The target is nitrate reductase from a Rhodospirillaceae bacterium.

Target sequence, possibly a single domain of the protein: MFSNPKKQNADHTNRVKALVRDIWGIDEGVVIMVSELKCYEDGCPELETVVVLMDEGAQPKTIKINKCLSEIDVKTISSHCPA

Starting nanobody (VHH) binder, numbered sequentially along the chain: QVQLQESGGGSVQAGGSLKLSCAASGRTSSIRVYGWFRQAPGQDREFVATIYPSGTTYYADSVKGRFTISRDNAKNTGYLQMNSLKPEDTAVYYCAASVRRGSINESEYEYWGQGTQVTVSS

The two are predicted to dock like this:
């Protein structure tokens, strides 16, 4: 386990889900999963955020953000909007 | 499909306040995001503020703490309250709206008003 949920991480997870839904215009029927994972690649921060969008009948979309959950803001989400 | 009309622009002295309105008409139920942009003479149009469906707001650093974006969905109107105005706030202010998403990038907004002049004298 690269990180355990804490109250602060759970609060940030919910905050990021809300930002994603608002900013990317994600319909209520789409499930948004947000995870903070350890990144092992050179030049990568120690932690990264992974957002997965799961819509019925469609392939899941995965967006990786080279920032930890607490660093994610409106500008970050706006710049990572999927096509 | 959606038409936007700005109002509330004008001339004020530095330190003054103005409130801009953006009246939407047409298929207004499709609007998700309102944004405000501005363009000073000889400059590129720049982002000012945006408001999302949840009420979440975002501001350019140059206006944080002085400007407040808001919306009234019953009136299909967006607003920009501008306080503590400075001469560098002088610009044509444009309302923008999106039916899907919005951001600091103007390319994310499908609908635009014609602009309203704001002039701040020292």

All structures and changes in binding described here are computational predictions, not laboratory measurements.

What happens when the binder's CDR2 loop receives Y52F, S54L and T56I together?

Predicted binding is much stronger. Y52 lies against target D22 and I23, whereas F52, lacking the hydroxyl, meets target I23 and V74. L54 trades serine's side-chain hydrogen bond to target D22 for packing and keeps the backbone bond. T56 only grazes the target, but I56 rests on its L19 and D22 and forms a backbone hydrogen bond to D22. Binder G55 gains another such bond, and binder Y58 adds contact with target K75.

Nonpolar side chains probably seat the loop better on this helical surface, though no single replacement can be credited. This variant becomes the running best.

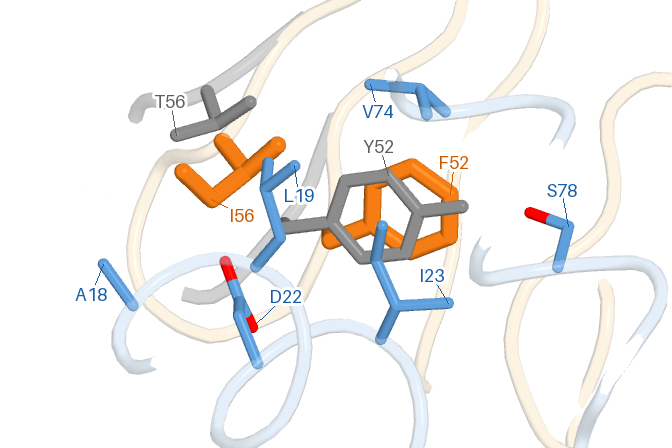
Y52F and T56I near target L19, D22, I23 and V74, with old side chains gray, new ones orange and target residues blue. Each close-up shows one of several predicted models, with close polar atoms joined by dashes; the discussion ignores those that don't recur across predictions.

How does I56M, in the same loop, compare with the running best?

It scores far below. I56 sits against target L19 and D22, while the methionine variant cannot be placed on the target with confidence. Both side chains are hydrophobic, so the site may need the compact, branched shape of isoleucine more than a long, flexible chain. I56 stays.

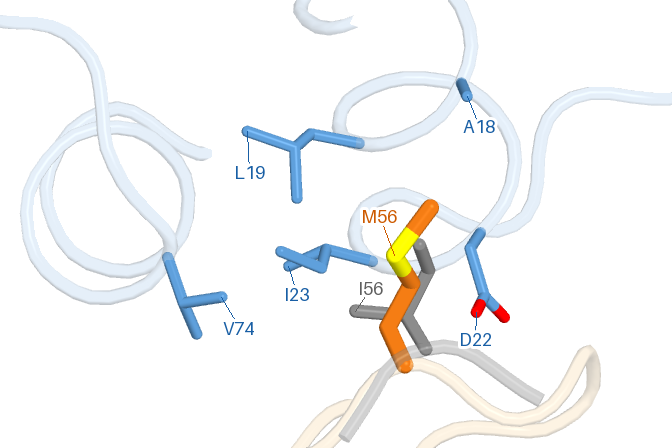
I56M beside target L19, D22, I23 and V74.

What does L54F, an aromatic replacement in CDR2, do?

Predicted binding is greatly reduced. Like leucine, phenylalanine leans on target D22 and hydrogen-bonds to it through the backbone, so the contacts do not explain the loss. The rigid ring may simply fit less comfortably beside the target helix. The running best keeps L54.

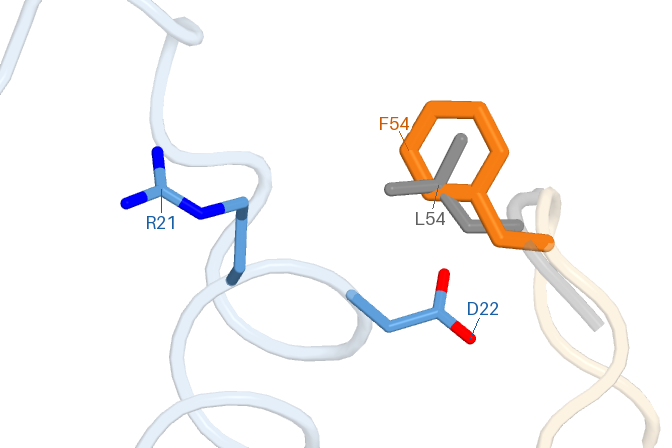
L54F with target R21 and D22.

Does removing a hydroxyl from CDR3 with Y109F matter?

Yes, the variant outperforms the running best in silico. Neither tyrosine nor phenylalanine makes lasting contact with the target here, but binder I104 now reaches target S78 as well as K75. The effect is therefore probably indirect, perhaps a change in how CDR3 sits. Y109F joins the three CDR2 replacements in the new running best.

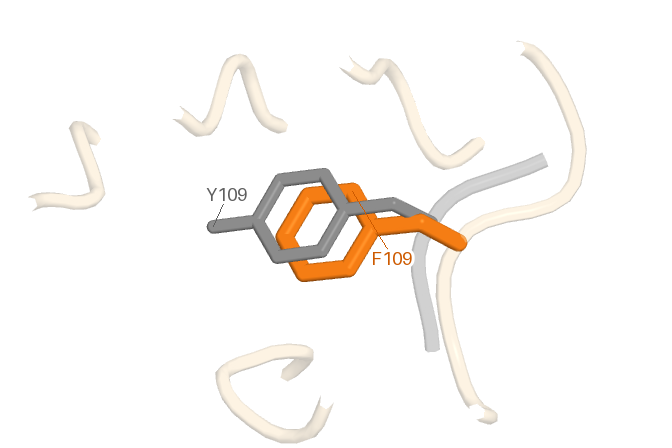
Y109F, with no target residue close enough to be drawn.

How does the binder fare with F52M in CDR2?

The replacement is predicted to be strongly deleterious. F52 spans target I23 and V74, two nonpolar helical residues, and with methionine no reliable binding arrangement emerges. A flat, rigid ring plausibly covers this patch in a way that a flexible chain cannot. F52 is retained.

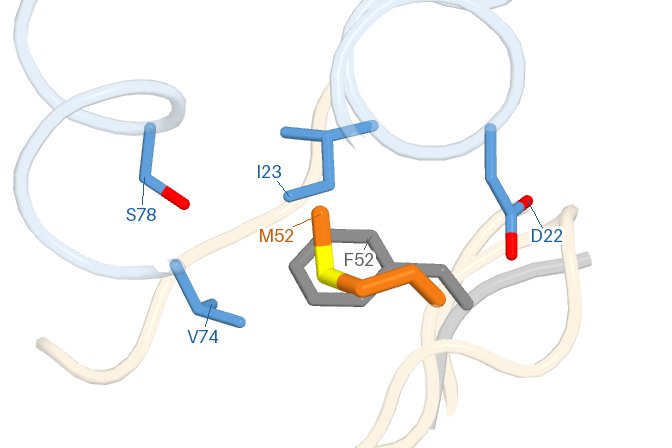
F52M laid onto the earlier design's pose, near target D22, I23, V74 and S78.

What follows from combining P53R in CDR2 with R101P and S103A in CDR3?

Predicted binding is essentially unchanged. P53 only brushes target D22, while R53 forms a backbone hydrogen bond to it. P101 loses arginine's hydrogen bond to the backbone of target W24 but still lies against W24 and C81. Binder position 103 has no persistent contact either way. The gain and loss could cancel, or both could be minor. None of the three is carried forward.

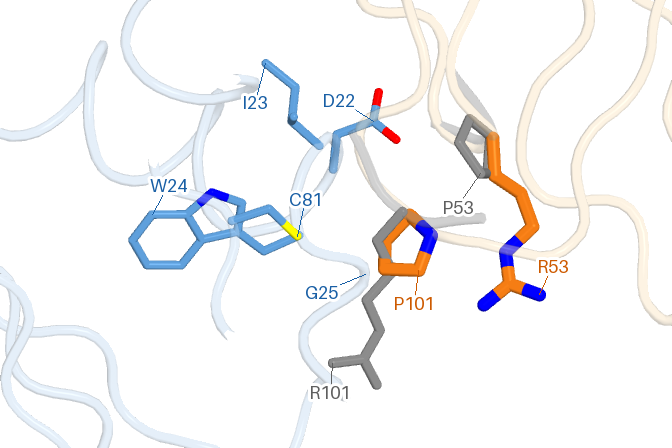
R101P and P53R with target D22, I23, W24 and C81.

And if R101P comes with T57A in CDR2 and N105E in CDR3?

This variant scores about level with the running best. Binder residue 57 skims target V74 as either threonine or alanine, and binder residue 105 stays disengaged. P101 again keeps the packing against target W24 and C81 without the hydrogen bond, which suggests that the bond is dispensable. Binder I104 also loses its contact with target K75, at no evident net cost. The running best stands.

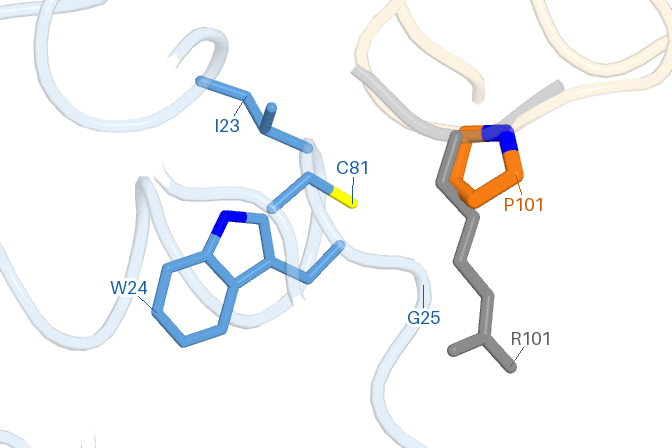
R101P beside target I23, W24, G25 and C81.

What does N105E do alone?

It is predicted to be neutral. Neither asparagine nor glutamate touches the target consistently from this CDR3 position, so the added negative charge apparently finds little to attract or repel. The replacement is not adopted.

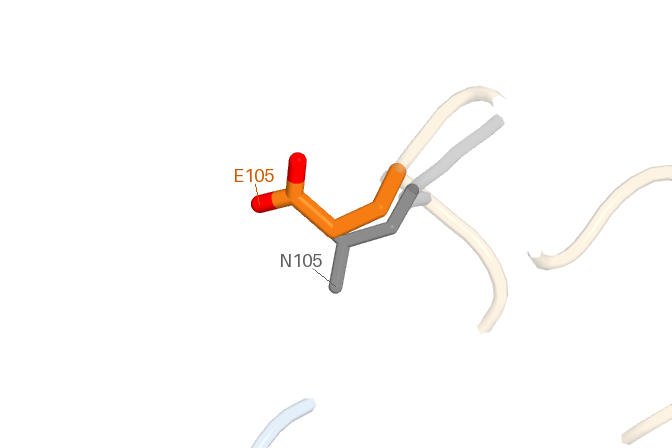
N105E, with no target residue near enough to show.

What is the effect of F52V and L54V in CDR2 together with I104T in CDR3?

Predicted binding is much weaker. In the running best, F52 covers target I23 and V74, L54 meets target D22, and I104 lies along target K75 and S78. The variant has no dependable modelled position and is set aside. All three side chains shrink and one becomes polar, so lost nonpolar packing is a likely cause, although it cannot be assigned to one site.

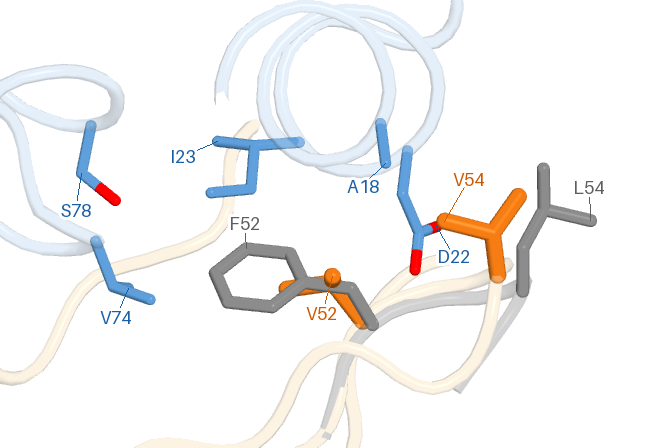
L54V and F52V laid onto the earlier design's pose, near target D22, I23 and V74.

Does P53R by itself change the prediction?

Hardly, since it scores about the same as the running best. Arginine has the backbone NH that proline lacks, and a glancing contact with target D22 becomes a backbone hydrogen bond. Binder R101 also gains a bond to the backbone of target P82. Extra hydrogen bonds need not help, possibly because the same groups would otherwise bond to water. P53 remains.

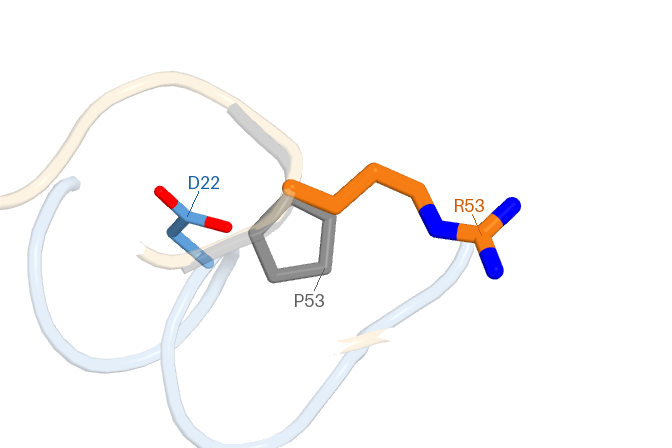
P53R next to target D22.

How does a variant with P53A and Y58L in CDR2 and G102K in CDR3 perform?

It underperforms in silico by a wide margin. Beforehand, Y58 rests on target V74 and K75, and G102 shares a backbone-to-backbone hydrogen bond with target I23. Afterwards, the binder's placement is too uncertain for contacts to be read. Since binder position 53 tolerates arginine, the lost ring at 58 or crowding by lysine at 102 seems the likelier cause, but neither is isolated. The variant is dropped.

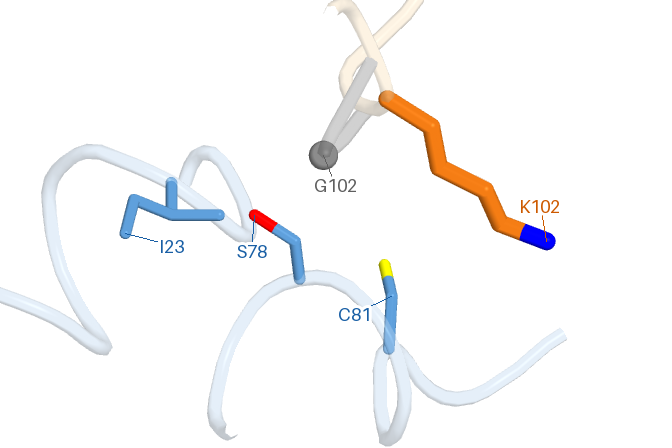
G102K with target I23, S78 and C81.

What about R101K, which exchanges one positive side chain for another in CDR3?

The exchange is predicted to be neutral. R101 contacts target W24 and C81 and hydrogen-bonds to the W24 backbone, whereas K101 keeps only the packing against W24. Together with the proline variants, this suggests that some contact with the tryptophan is enough. The running best keeps R101.

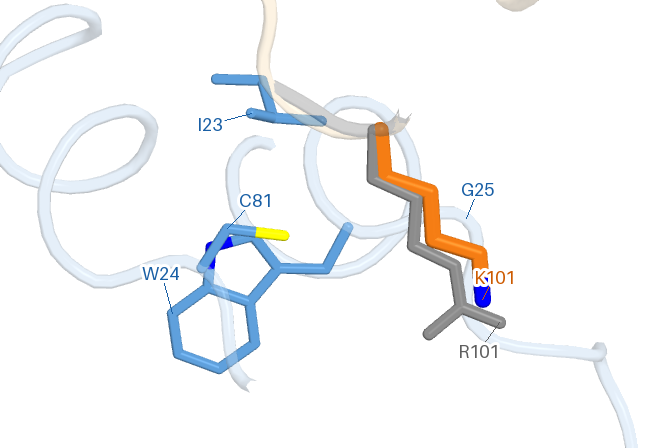
R101K near target I23, W24, G25 and C81.

What results from P53K and L54A in CDR2 plus N105Y in CDR3?

Predicted binding is sharply reduced. The binder shifts on the target, and A54 only grazes target A18 and D22, losing leucine's packing and backbone bond. Binder G55 and I56 lose their backbone bonds to D22 too, and I56 no longer presses against it.

New contacts do appear. K53 bonds to target D22 through its backbone, Y105 brushes target S78, and R32 in CDR1 forms a salt bridge with target D22 and a hydrogen bond to the backbone of target R21. These apparently cannot make up for the original CDR2 arrangement. L54A is a plausible but unproven cause, and none of the replacements is kept.

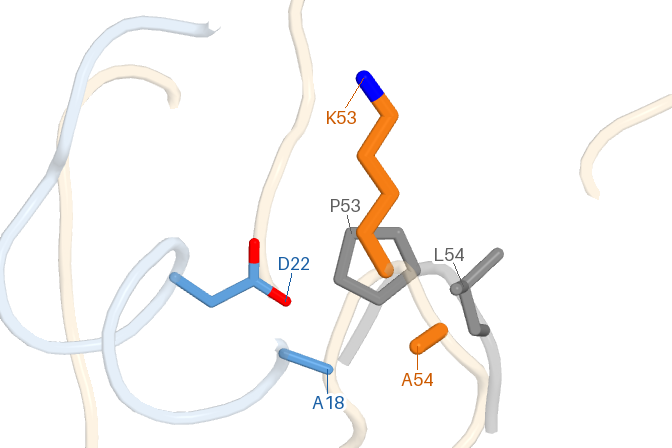
L54A and P53K near target A18 and D22, with the old binder laid onto the new pose.

Where does Y58K, in CDR2, leave the design?

It scores far below the running best. Tyrosine offers a broad ring to target V74 and K75, and with lysine the complex cannot be modelled confidently. Lysine removes that surface and may also bring a positive charge near K75. A need for the ring would fit the earlier variant containing Y58L as well. Y58 stays.

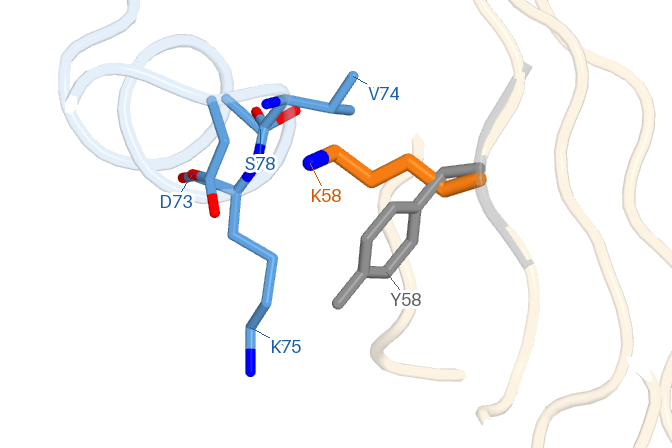
Y58K laid onto the earlier design's pose, by target D73, V74, K75 and S78.

What does adding a methyl group to CDR2 with G55A do?

It makes predicted binding much weaker. G55 hydrogen-bonds to target D22 through its backbone, while A55 loses that bond and scarcely reaches D22. Glycine can adopt backbone angles that strain other residues, and the loop probably needs this freedom to turn toward the aspartate. G55 is kept.

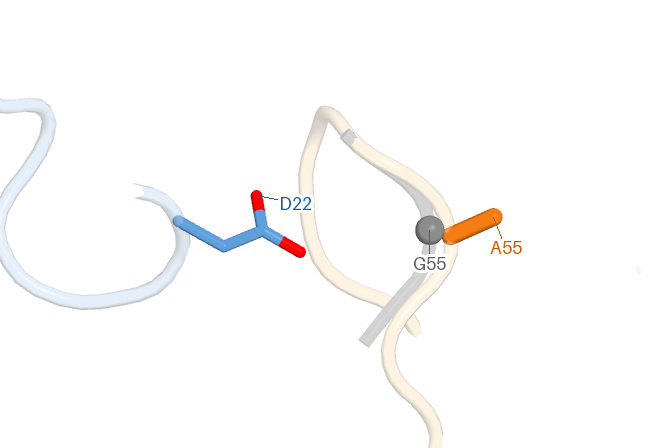
G55A beside target D22.

How do the adjacent CDR2 replacements P53R, L54F and G55L behave together?

The combination is predicted to be highly deleterious. L54 and G55 both bond to target D22 in the running best, but this variant yields no trustworthy complex. P53R alone is neutral and L54F alone is very costly in the predictions, so the phenylalanine could suffice, with the loss of glycine perhaps adding to it. The running best is unchanged.

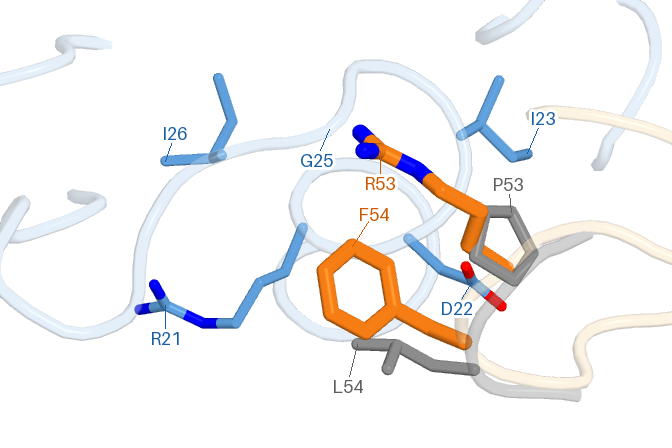
P53R and L54F laid onto the earlier design's pose, near target R21, D22 and I23.

What happens with Y58R in CDR2 alongside R101K and I104V in CDR3?

The variant heavily underperforms in silico. The original residues engage the target at V74 and K75 (Y58), W24 and C81 (R101), and K75 and S78 (I104), whereas the new ones cannot be located reliably. R101K is tolerated alone, and Y58R resembles Y58K in swapping a ring for a positive charge. That makes position 58 the main suspect, though shortening I104 may contribute. Nothing is carried forward.

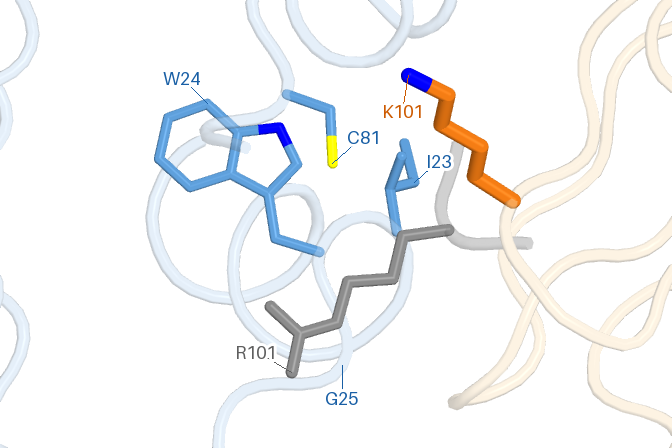
R101K laid onto the earlier design's pose, with target I23, W24, G25 and C81.

What is predicted for G55L on its own?

Predicted binding is greatly reduced. As with alanine, the backbone hydrogen bond to target D22 gives way to a faint contact, and binder I56 also loses the packing it has against target I23 in the running best. A small and a large side chain both break the bond, which points to backbone geometry more than size. The glycine remains.

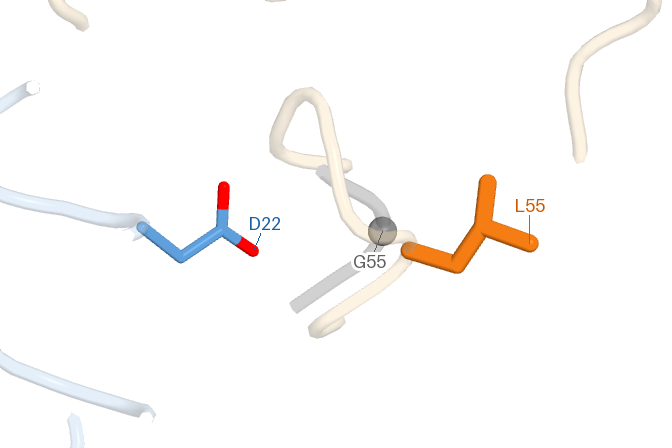
G55L next to target D22.

How does R32N in CDR1 fare when combined with R101P and G102A in CDR3?

This variant scores far below the running best and is not adopted. R32 lightly touches target D22, W24 and G25, while N32 holds no stable contact. P101 leaves target W24 and C81 and only skims I23. A102 loses glycine's backbone bond with target I23, and binder I56 and I104 lose target I23 and S78, respectively. Because R101P keeps its packing in other variants, G102A may be what displaces CDR3, although a role for R32N cannot be excluded.

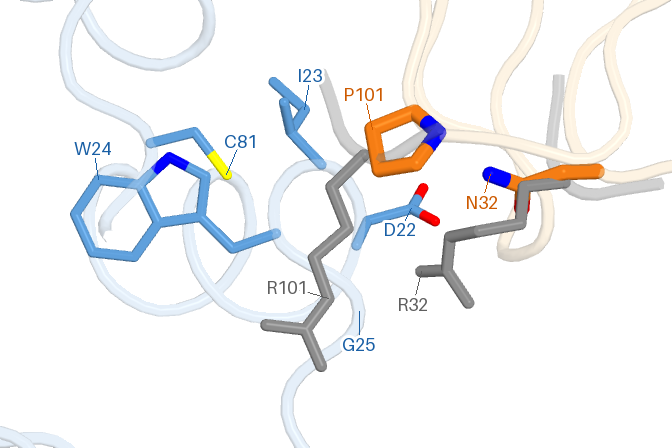
R101P and R32N with target D22, I23, W24, G25 and C81.

The best design overall carries Y52F, S54L, T56I and Y109F. Its predicted binding is much stronger than that of the starting nanobody, and its interface is modelled with moderate confidence.

Its sequence is: QVQLQESGGGSVQAGGSLKLSCAASGRTSSIRVYGWFRQAPGQDREFVATIFPLGITYYADSVKGRFTISRDNAKNTGYLQMNSLKPEDTAVYYCAASVRRGSINESEFEYWGQGTQVTVSS

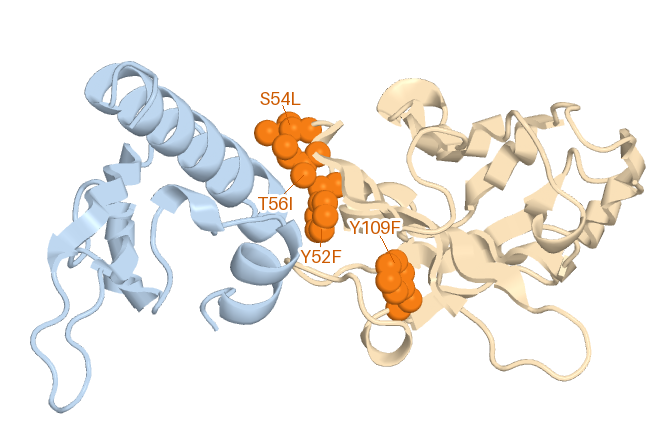
The whole final complex, with the target pale blue, the binder pale orange and side chains that differ from the start as orange spheres.

Against this target, the predictions favor a CDR2 whose backbone hydrogen-bonds to target D22 from positions 54, 55 and 56, surrounded by closely fitting, largely nonpolar side chains. That means phenylalanine at 52 for target I23 and V74, leucine at 54, glycine at 55, isoleucine at 56 for target L19, D22 and I23, and tyrosine at 58 for target V74 and K75.

In CDR3, they favor a residue at 101 that can lie against target W24, and phenylalanine over tyrosine at 109. Binder G102, bonded to target I23, and binder I104, against target K75 and S78, also look worth keeping, though that evidence comes only from combined replacements. Binder positions 53, 101 and 105 accept some change without predicted gain. The predictions argue against methionine at 52 or 56, phenylalanine at 54, a side chain at 55 and a positive charge in place of the ring at 58.